A nanobody against an Enterobacterales acyl carrier protein

The starting design was a nanobody that sat against its target, an acyl carrier protein from Enterobacterales, through its CDR1 and CDR3 loops. All structures and binding changes here were computed by a prediction model rather than measured. Numbering is sequential along each chain, not by an antibody scheme.

Target: MDFNGILALLTDIGIPEEVLGDADGSWHLRSDLALSSAETVALQAQLQPLVGGPVSLWGGQDFTLDDLVALVNGTEKAGVS

Starting design: QVQLVQSGGGLVQAGGSLRLSCAASVRAFRYLNLGWYRQAPGKQRELVADINIDGSTNYADSGKGRFTISRDNAKNTVYLQMNRLKPEDTAVYYCHARPYYSGGPEAWGQGTQVTVSS

In silico complex, binder last:
């Protein structure tokens, strides 16, 4: 899954395409896109089948969109317990 | 979390003017609905003014005609221009932001004291 695939997931959880049209891989989920708790939970649910296990986006790390691409492709660990 | 950092404020005599500024550290700034609230001692926090992403504004009656909210999306900053200040405008002023597409999280600035002496 590539960057555009990650953008599609964000659209599915309710982030407008106009907002995402400005984004690049360096944008952070919390400090740039201002994801809510509900949006974060929804995103985790969308990522879980793609990652093949539990996904945690909570905690001290504010993930970038590039981090999500790496997570789905198996090159990044995002708090899998 | 969206970080909001306020500046401006201070002590001013009645009839004077102040301009409050609030800078955001978020690249999606132009998609935030923004506002200013205030809280005087012993009172509840109240809306002063807000500005939507399309530029439309609302003002509380207490500051209508004297206060102007504006935004500069290029500088990620929202402003409150306060003219003809009165002692009853004395309060801690807070900037506020919320994405237009989301019911949360909302962000609050740290607060800045405005004191208007008679």
């Amino acid at each position: 899954m590539d960057f555009n695939g990650i953008l599609a997931l964000l659209t599915d959880i309710g982030i407008p395409e106009e907002v995402l049209g400005d984004a690049d891989g360096s944008w952070h989920l919390r400090s740039d896109l201002a994801l809510s708790s509900a949006e974060t939970v929804a995103l985790q649910a969308q990522l879980q089948p793609l990652v093949g296990g539990p996904v945690s986006l909570w905690g001290g790390q504010d993930f970038t969109l590039d981090d999500l691409v790496a997570l789905v492709n198996g090159t990044e660990k995002a708090g899998v317990s | 979390q969206v970080q909001l950092v306020q500046s401006g404020g201070g002590l001013v005599q009645a009839g004077g003017s102040l301009r409050l500024s609030c800078a955001a550290s978020v690249r999606a700034f132009r998609y935030l609905n923004l506002g200013w609230y205030r809280q005087a001692p012993g009172k509840q926090r109240e809306l002063v003014a807000d500005i939507n992403i399309d530029g439309s504004t609302n003002y509380a009656d207490s500051g209508k005609g004297r206060f102007t909210i504006s935004r500069d999306n290029a500088k990620n900053t929202v402003y409150l221009q306060m003219n003809r200040l009165k002692p009853e405008d004395t309060a801690v002023y807070y900037c506020h932001a919320r994405p237009y597409y989301s019911g949360g999280p909302e962000a609050w600035g740290q607060g800045t004291q405005v004191t208007v002496s008679s």

In CDR1, Val26, Arg27 and Ala28 lay against the target's Ser26, Trp27, Ser31 and Asp32, while Arg30 and Tyr31 faced the helix bearing Glu18, Val19 and Asp22. In CDR3, Tyr100 and Tyr101 covered the target's Ile15, Pro16 and Val19, Ser102 hydrogen-bonded to its Glu39, and Pro105 touched its Ser36.

The first step put phenylalanine in place of the binder's Tyr31, and predicted binding was about unchanged. Removing the hydroxyl cost the hydrogen bonds to the target's Asp22 and Glu18 backbone, but the ring still rested against Glu18 and Val19, suggesting that it mattered more.

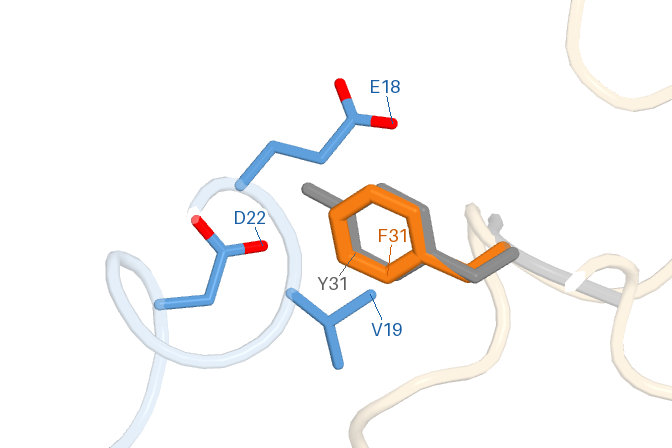
Phenylalanine (orange) in place of Tyr31 (gray), with the target's Glu18, Val19 and Asp22 in blue. Only one of the repeated predictions is pictured each time, with dashes for its possible hydrogen bonds; a bond that most other predictions lack is treated as absent in the text.

Lysine in place of Arg27 was predicted to bind about as tightly as the start. It kept the hydrogen bonds and packing with the target's Ser26, Trp27 and Asp32 but lost the salt bridge to Asp32, which thus appeared dispensable. Elsewhere, the binder's Tyr31 gained contact with Asp22, and its Ser102 let go of Glu39.

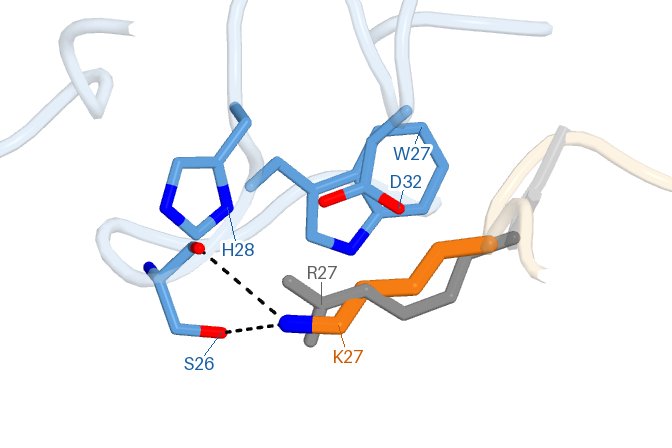
Lysine in place of Arg27, by the target's Ser26, Trp27 and Asp32.

Arginine in place of Tyr101, with aspartate in place of Gly104, was predicted to diminish binding greatly. Tyr101 had covered the target's Ile15, Pro16 and Val19 and hydrogen-bonded to its Leu33 backbone, while Gly104 only grazed Ala34 and Ser36. The variant could not be placed reliably. A charge probably suits that nonpolar patch poorly, though either mutation could be responsible.

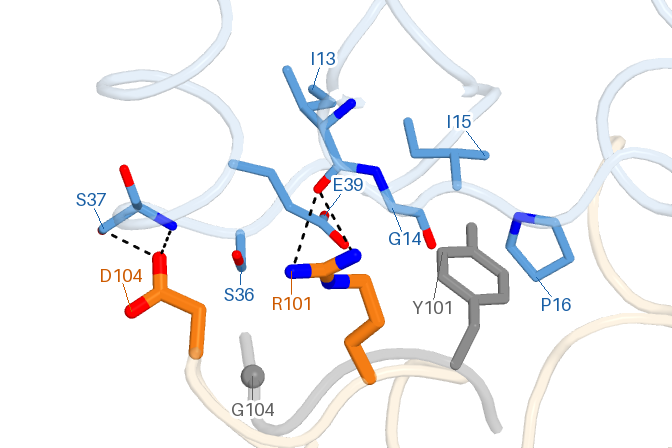
Arginine in place of Tyr101 and aspartate in place of Gly104, near the target's Ile15, Pro16, Ser36 and Glu39.

With lysine in place of Arg27 and leucine in place of Tyr101, the nanobody was predicted to bind far more weakly, and its position became uncertain. Since the lysine alone had been neutral, suspicion fell on leucine, which is hydrophobic but may be too small to cover the target's Ile15, Pro16 and Val19.

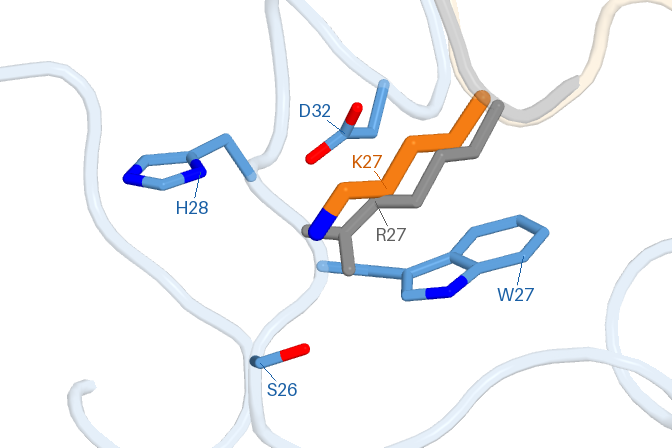
Lysine in place of Arg27 in this double mutant, beside the target's Ser26, Trp27 and Asp32.

Serine in place of Arg27 and methionine in place of Pro99 were together predicted to diminish binding, leaving no dependable model of the complex. Serine may be too short to lie along the target's Trp27 and Asp32. Alternatively, losing the rigid proline, which only brushed the target's Ala34, may have loosened CDR3.

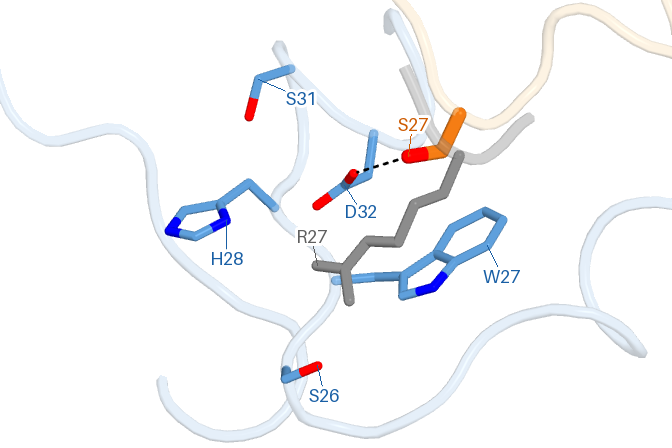
Serine in place of Arg27, near the target's Ser26, Trp27 and Asp32.

Next came leucine in place of Arg30 and asparagine in place of Tyr31, a variant predicted to bind much more weakly. No clear docking emerged. The mutations removed both the charge that paired with the target's Asp22 and the ring against its Glu18 and Val19, so their effects could not be separated.

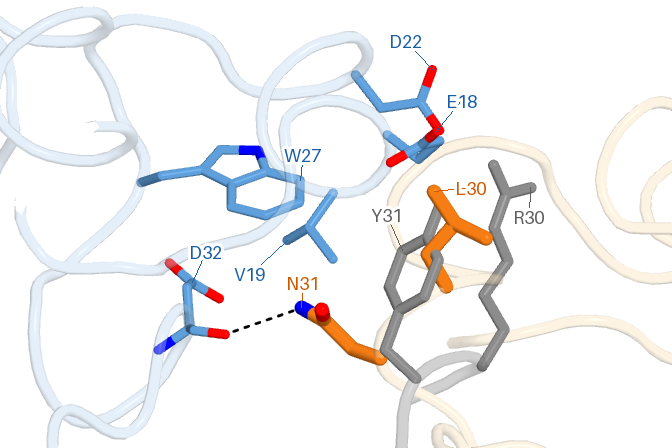
Leucine in place of Arg30 and asparagine in place of Tyr31, near the target's Glu18, Val19 and Asp22.

Aspartate in place of Asn52, in CDR2, made little difference to predicted binding. Neither residue touched the target consistently, so the new charge probably lay outside the interface.

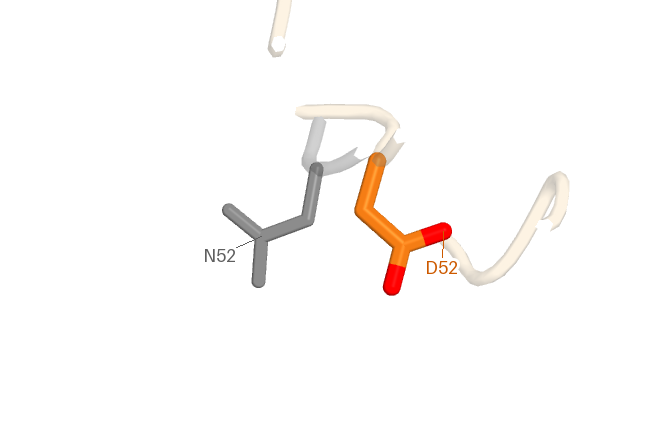
Aspartate in place of Asn52, with no target residue close enough to draw.

Aspartate in place of Tyr100 was predicted to bind more weakly. The tyrosine had leaned against the target's Pro16 and hydrogen-bonded to its Glu18, whereas the variant had no well-defined placement. A short acidic side chain would cover little of the proline and could repel the glutamate.

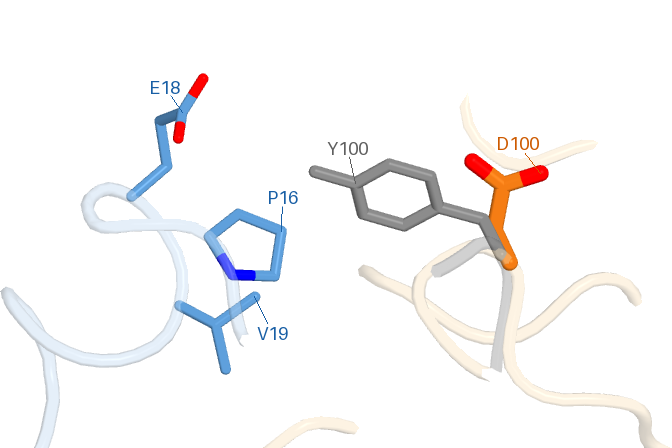
Aspartate in place of Tyr100, by the target's Pro16, Glu18 and Val19.

Combining valine in place of Arg27 with isoleucine in place of Tyr31 was predicted to diminish binding sharply, and the binding geometry was left unresolved. Neither branched side chain can hydrogen-bond, and they may have lacked the reach toward the target's Ser26 and the flat face against its Val19, respectively. Neither was tested alone.

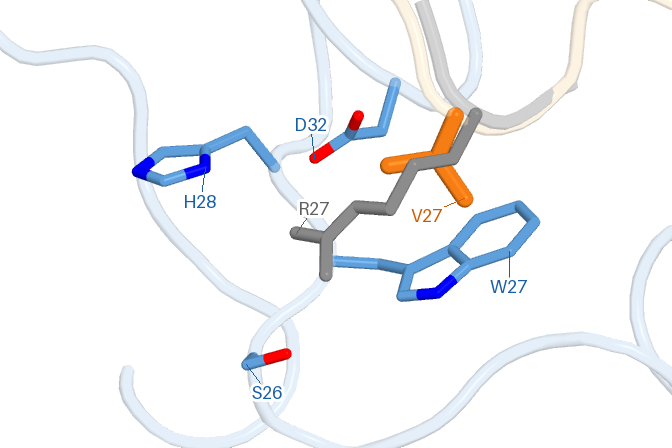
Valine in place of Arg27, laid onto the earlier design's pose, with the target's Ser26, Trp27 and Asp32.

Tryptophan in place of Tyr101 was predicted to boost binding, and this design replaced the start as the running best. The indole kept the contacts with the target's Ile15, Pro16 and Val19 and traded the hydrogen bond to the Leu33 backbone for one to Glu39, which the binder's Ser102 released. A broader ring with an NH donor plausibly suits a nonpolar patch edged by an acid.

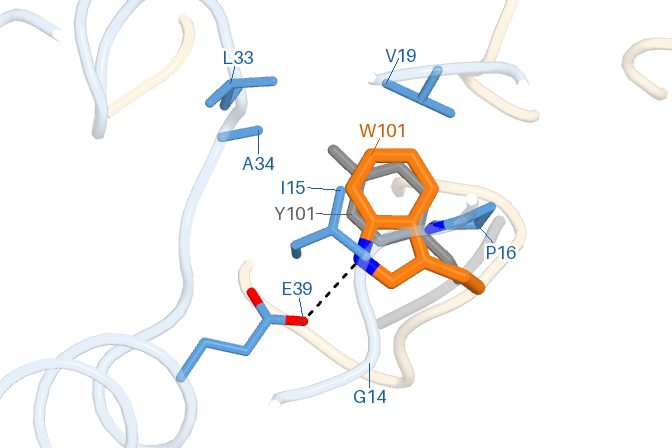
Tryptophan in place of Tyr101, among the target's Ile15, Pro16, Val19 and Glu39.

With aspartate in place of that Trp101, the design was predicted to bind far more weakly and could not be docked with confidence. The likely reasons were an uncovered nonpolar patch and a negative charge near the target's Glu39.

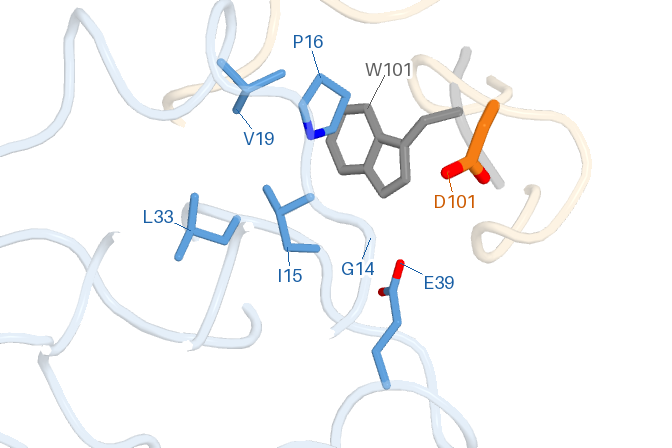
Aspartate in place of Trp101, near the target's Ile15, Pro16, Val19 and Glu39.

Arginine in place of Tyr100 was predicted to diminish binding greatly. A positive charge might have paired with the target's Glu18, but no trustworthy arrangement appeared. With either charge faring badly, the position seemed to need the ring against the target's Pro16.

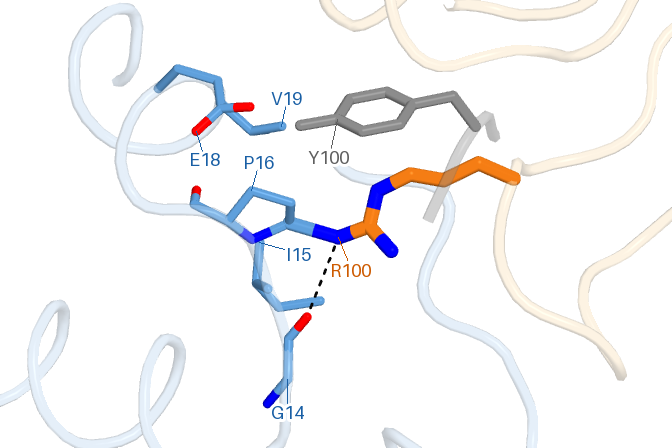
Arginine in place of Tyr100, by the target's Pro16, Glu18 and Val19.

A step with tyrosine in place of Arg30 and tryptophan in place of Pro99 was predicted to weaken binding severely, leaving the nanobody's placement in doubt. Tyrosine cannot form the salt bridge to the target's Asp22, and tryptophan may have crowded its Ala34 or reshaped CDR3. Either could explain the loss.

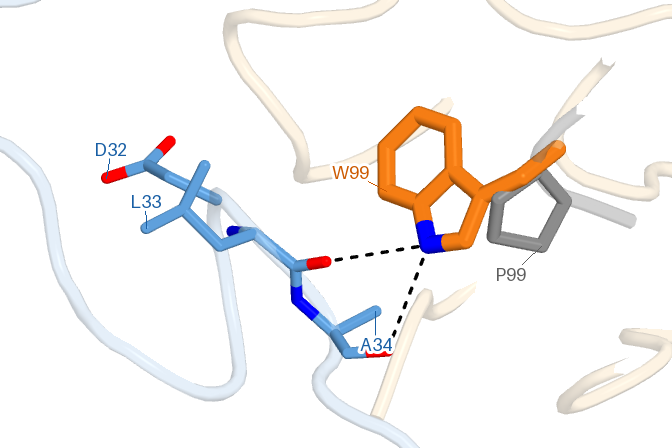
Tryptophan in place of Pro99, near the target's Asp32, Leu33 and Ala34.

Lysine in place of Arg27, now with serine in place of Pro105, was predicted to bind more tightly and became the running best, retaining Trp101. Lysine gave up the Asp32 salt bridge and the bond to the target's Ser26 backbone but still hydrogen-bonded to that serine's side chain. Ser105 lost contact with the target's Leu35, stayed against Ser36 and formed a backbone hydrogen bond with Ala34. The binder's Gly103 also bonded to Ser36, its Ala28 met Trp27, and its Tyr100 settled against Glu18. Replacing proline frees a backbone NH, a plausible source of the gain, although serine was never tested alone.

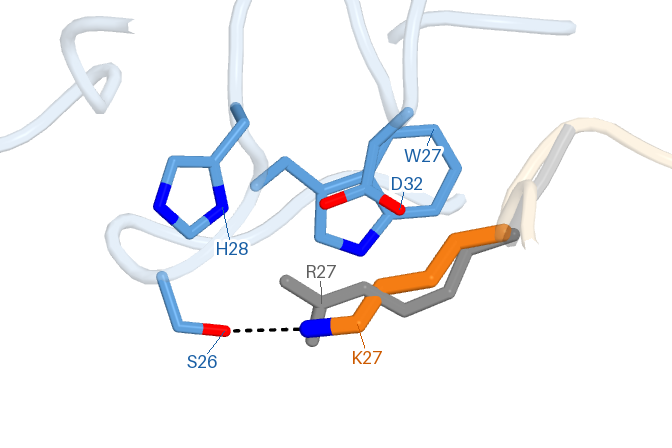
Lysine in place of Arg27 in the variant with Ser105, by the target's Ser26, Trp27 and Asp32.

Methionine in place of Tyr100 was predicted to bind more weakly than this running best. It still touched the target's Pro16 but neither contacted nor hydrogen-bonded to Glu18, and the binder's Ala28 lost a backbone bond to Asp32. Nonpolar contact alone was apparently not enough.

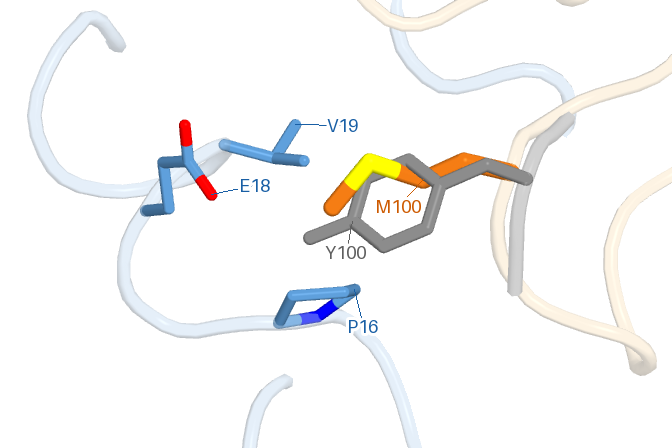
Methionine in place of Tyr100, beside the target's Pro16, Glu18 and Val19.

Leucine in place of Lys27, together with alanine in place of Ser105, was predicted to diminish binding. Alanine preserved serine's contacts, and leucine still lay along the target's Trp27 and Asp32, but the hydrogen bond to Ser26 disappeared, as did the binder's Ala28 backbone bond to Asp32. This pointed toward position 27 without isolating it.

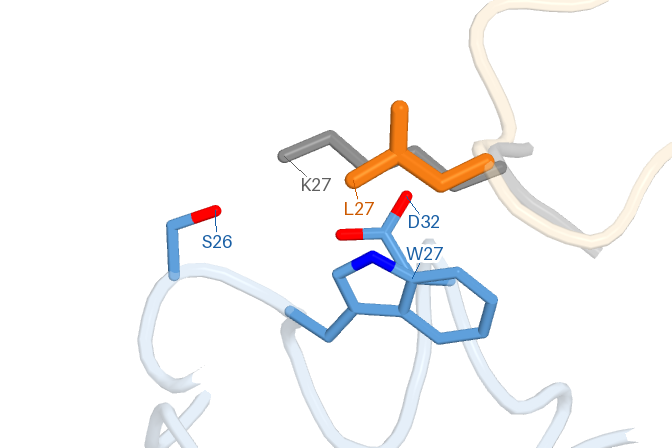
Leucine in place of Lys27, by the target's Ser26, Trp27 and Asp32.

Alanine in place of Val26 was predicted to boost binding and gave a new running best. Valine had pressed against the target's Asp32, while alanine only skimmed Ser31 and Asp32. The contacts do not explain the gain.

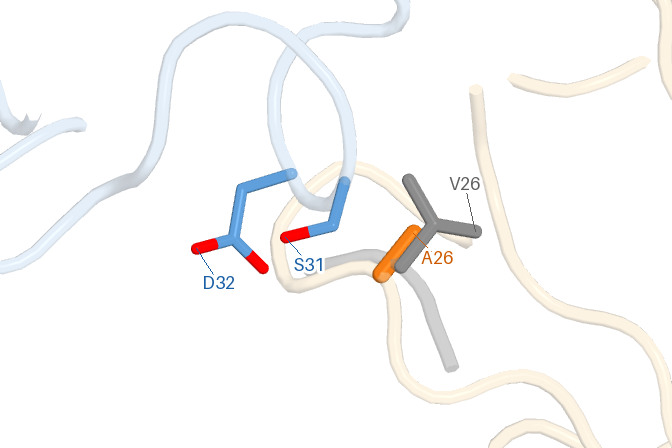
Alanine in place of Val26, near the target's Ser31 and Asp32.

That design, carrying Ala26, Lys27, Trp101 and Ser105, was the best overall. It was predicted to bind far more tightly than the start, with a confidently modelled interface.

Final design: QVQLVQSGGGLVQAGGSLRLSCAASAKAFRYLNLGWYRQAPGKQRELVADINIDGSTNYADSGKGRFTISRDNAKNTVYLQMNRLKPEDTAVYYCHARPYWSGGSEAWGQGTQVTVSS

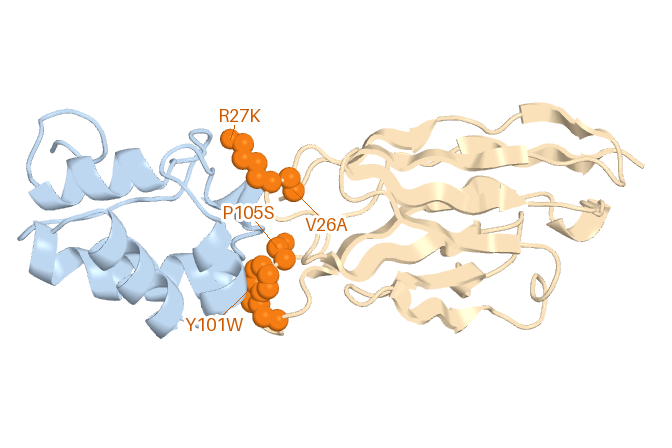
The final complex, with the target pale blue, the binder pale orange and the side chains changed from the start as orange spheres.

Against this target, the predictions favor aromatic residues over its Ile15, Pro16 and Val19. Binder position 101 did best with tryptophan, which also reached Glu39, and position 100 with tyrosine, spanning Pro16 and Glu18. Position 31 accepted tyrosine or phenylalanine. Position 27 favored a long hydrogen-bond donor, lysine or arginine, lying along Trp27 and Asp32 and reaching Ser26, with a small residue at 26. Serine at 105 let the backbone pair with the target's Ala34. Arg30, bridging to Asp22, and Pro99 seem worth keeping, though they were changed only in pairs with other mutations. The predictions argue against charged or aliphatic side chains at 100 and 101, even positive ones near the target's acids.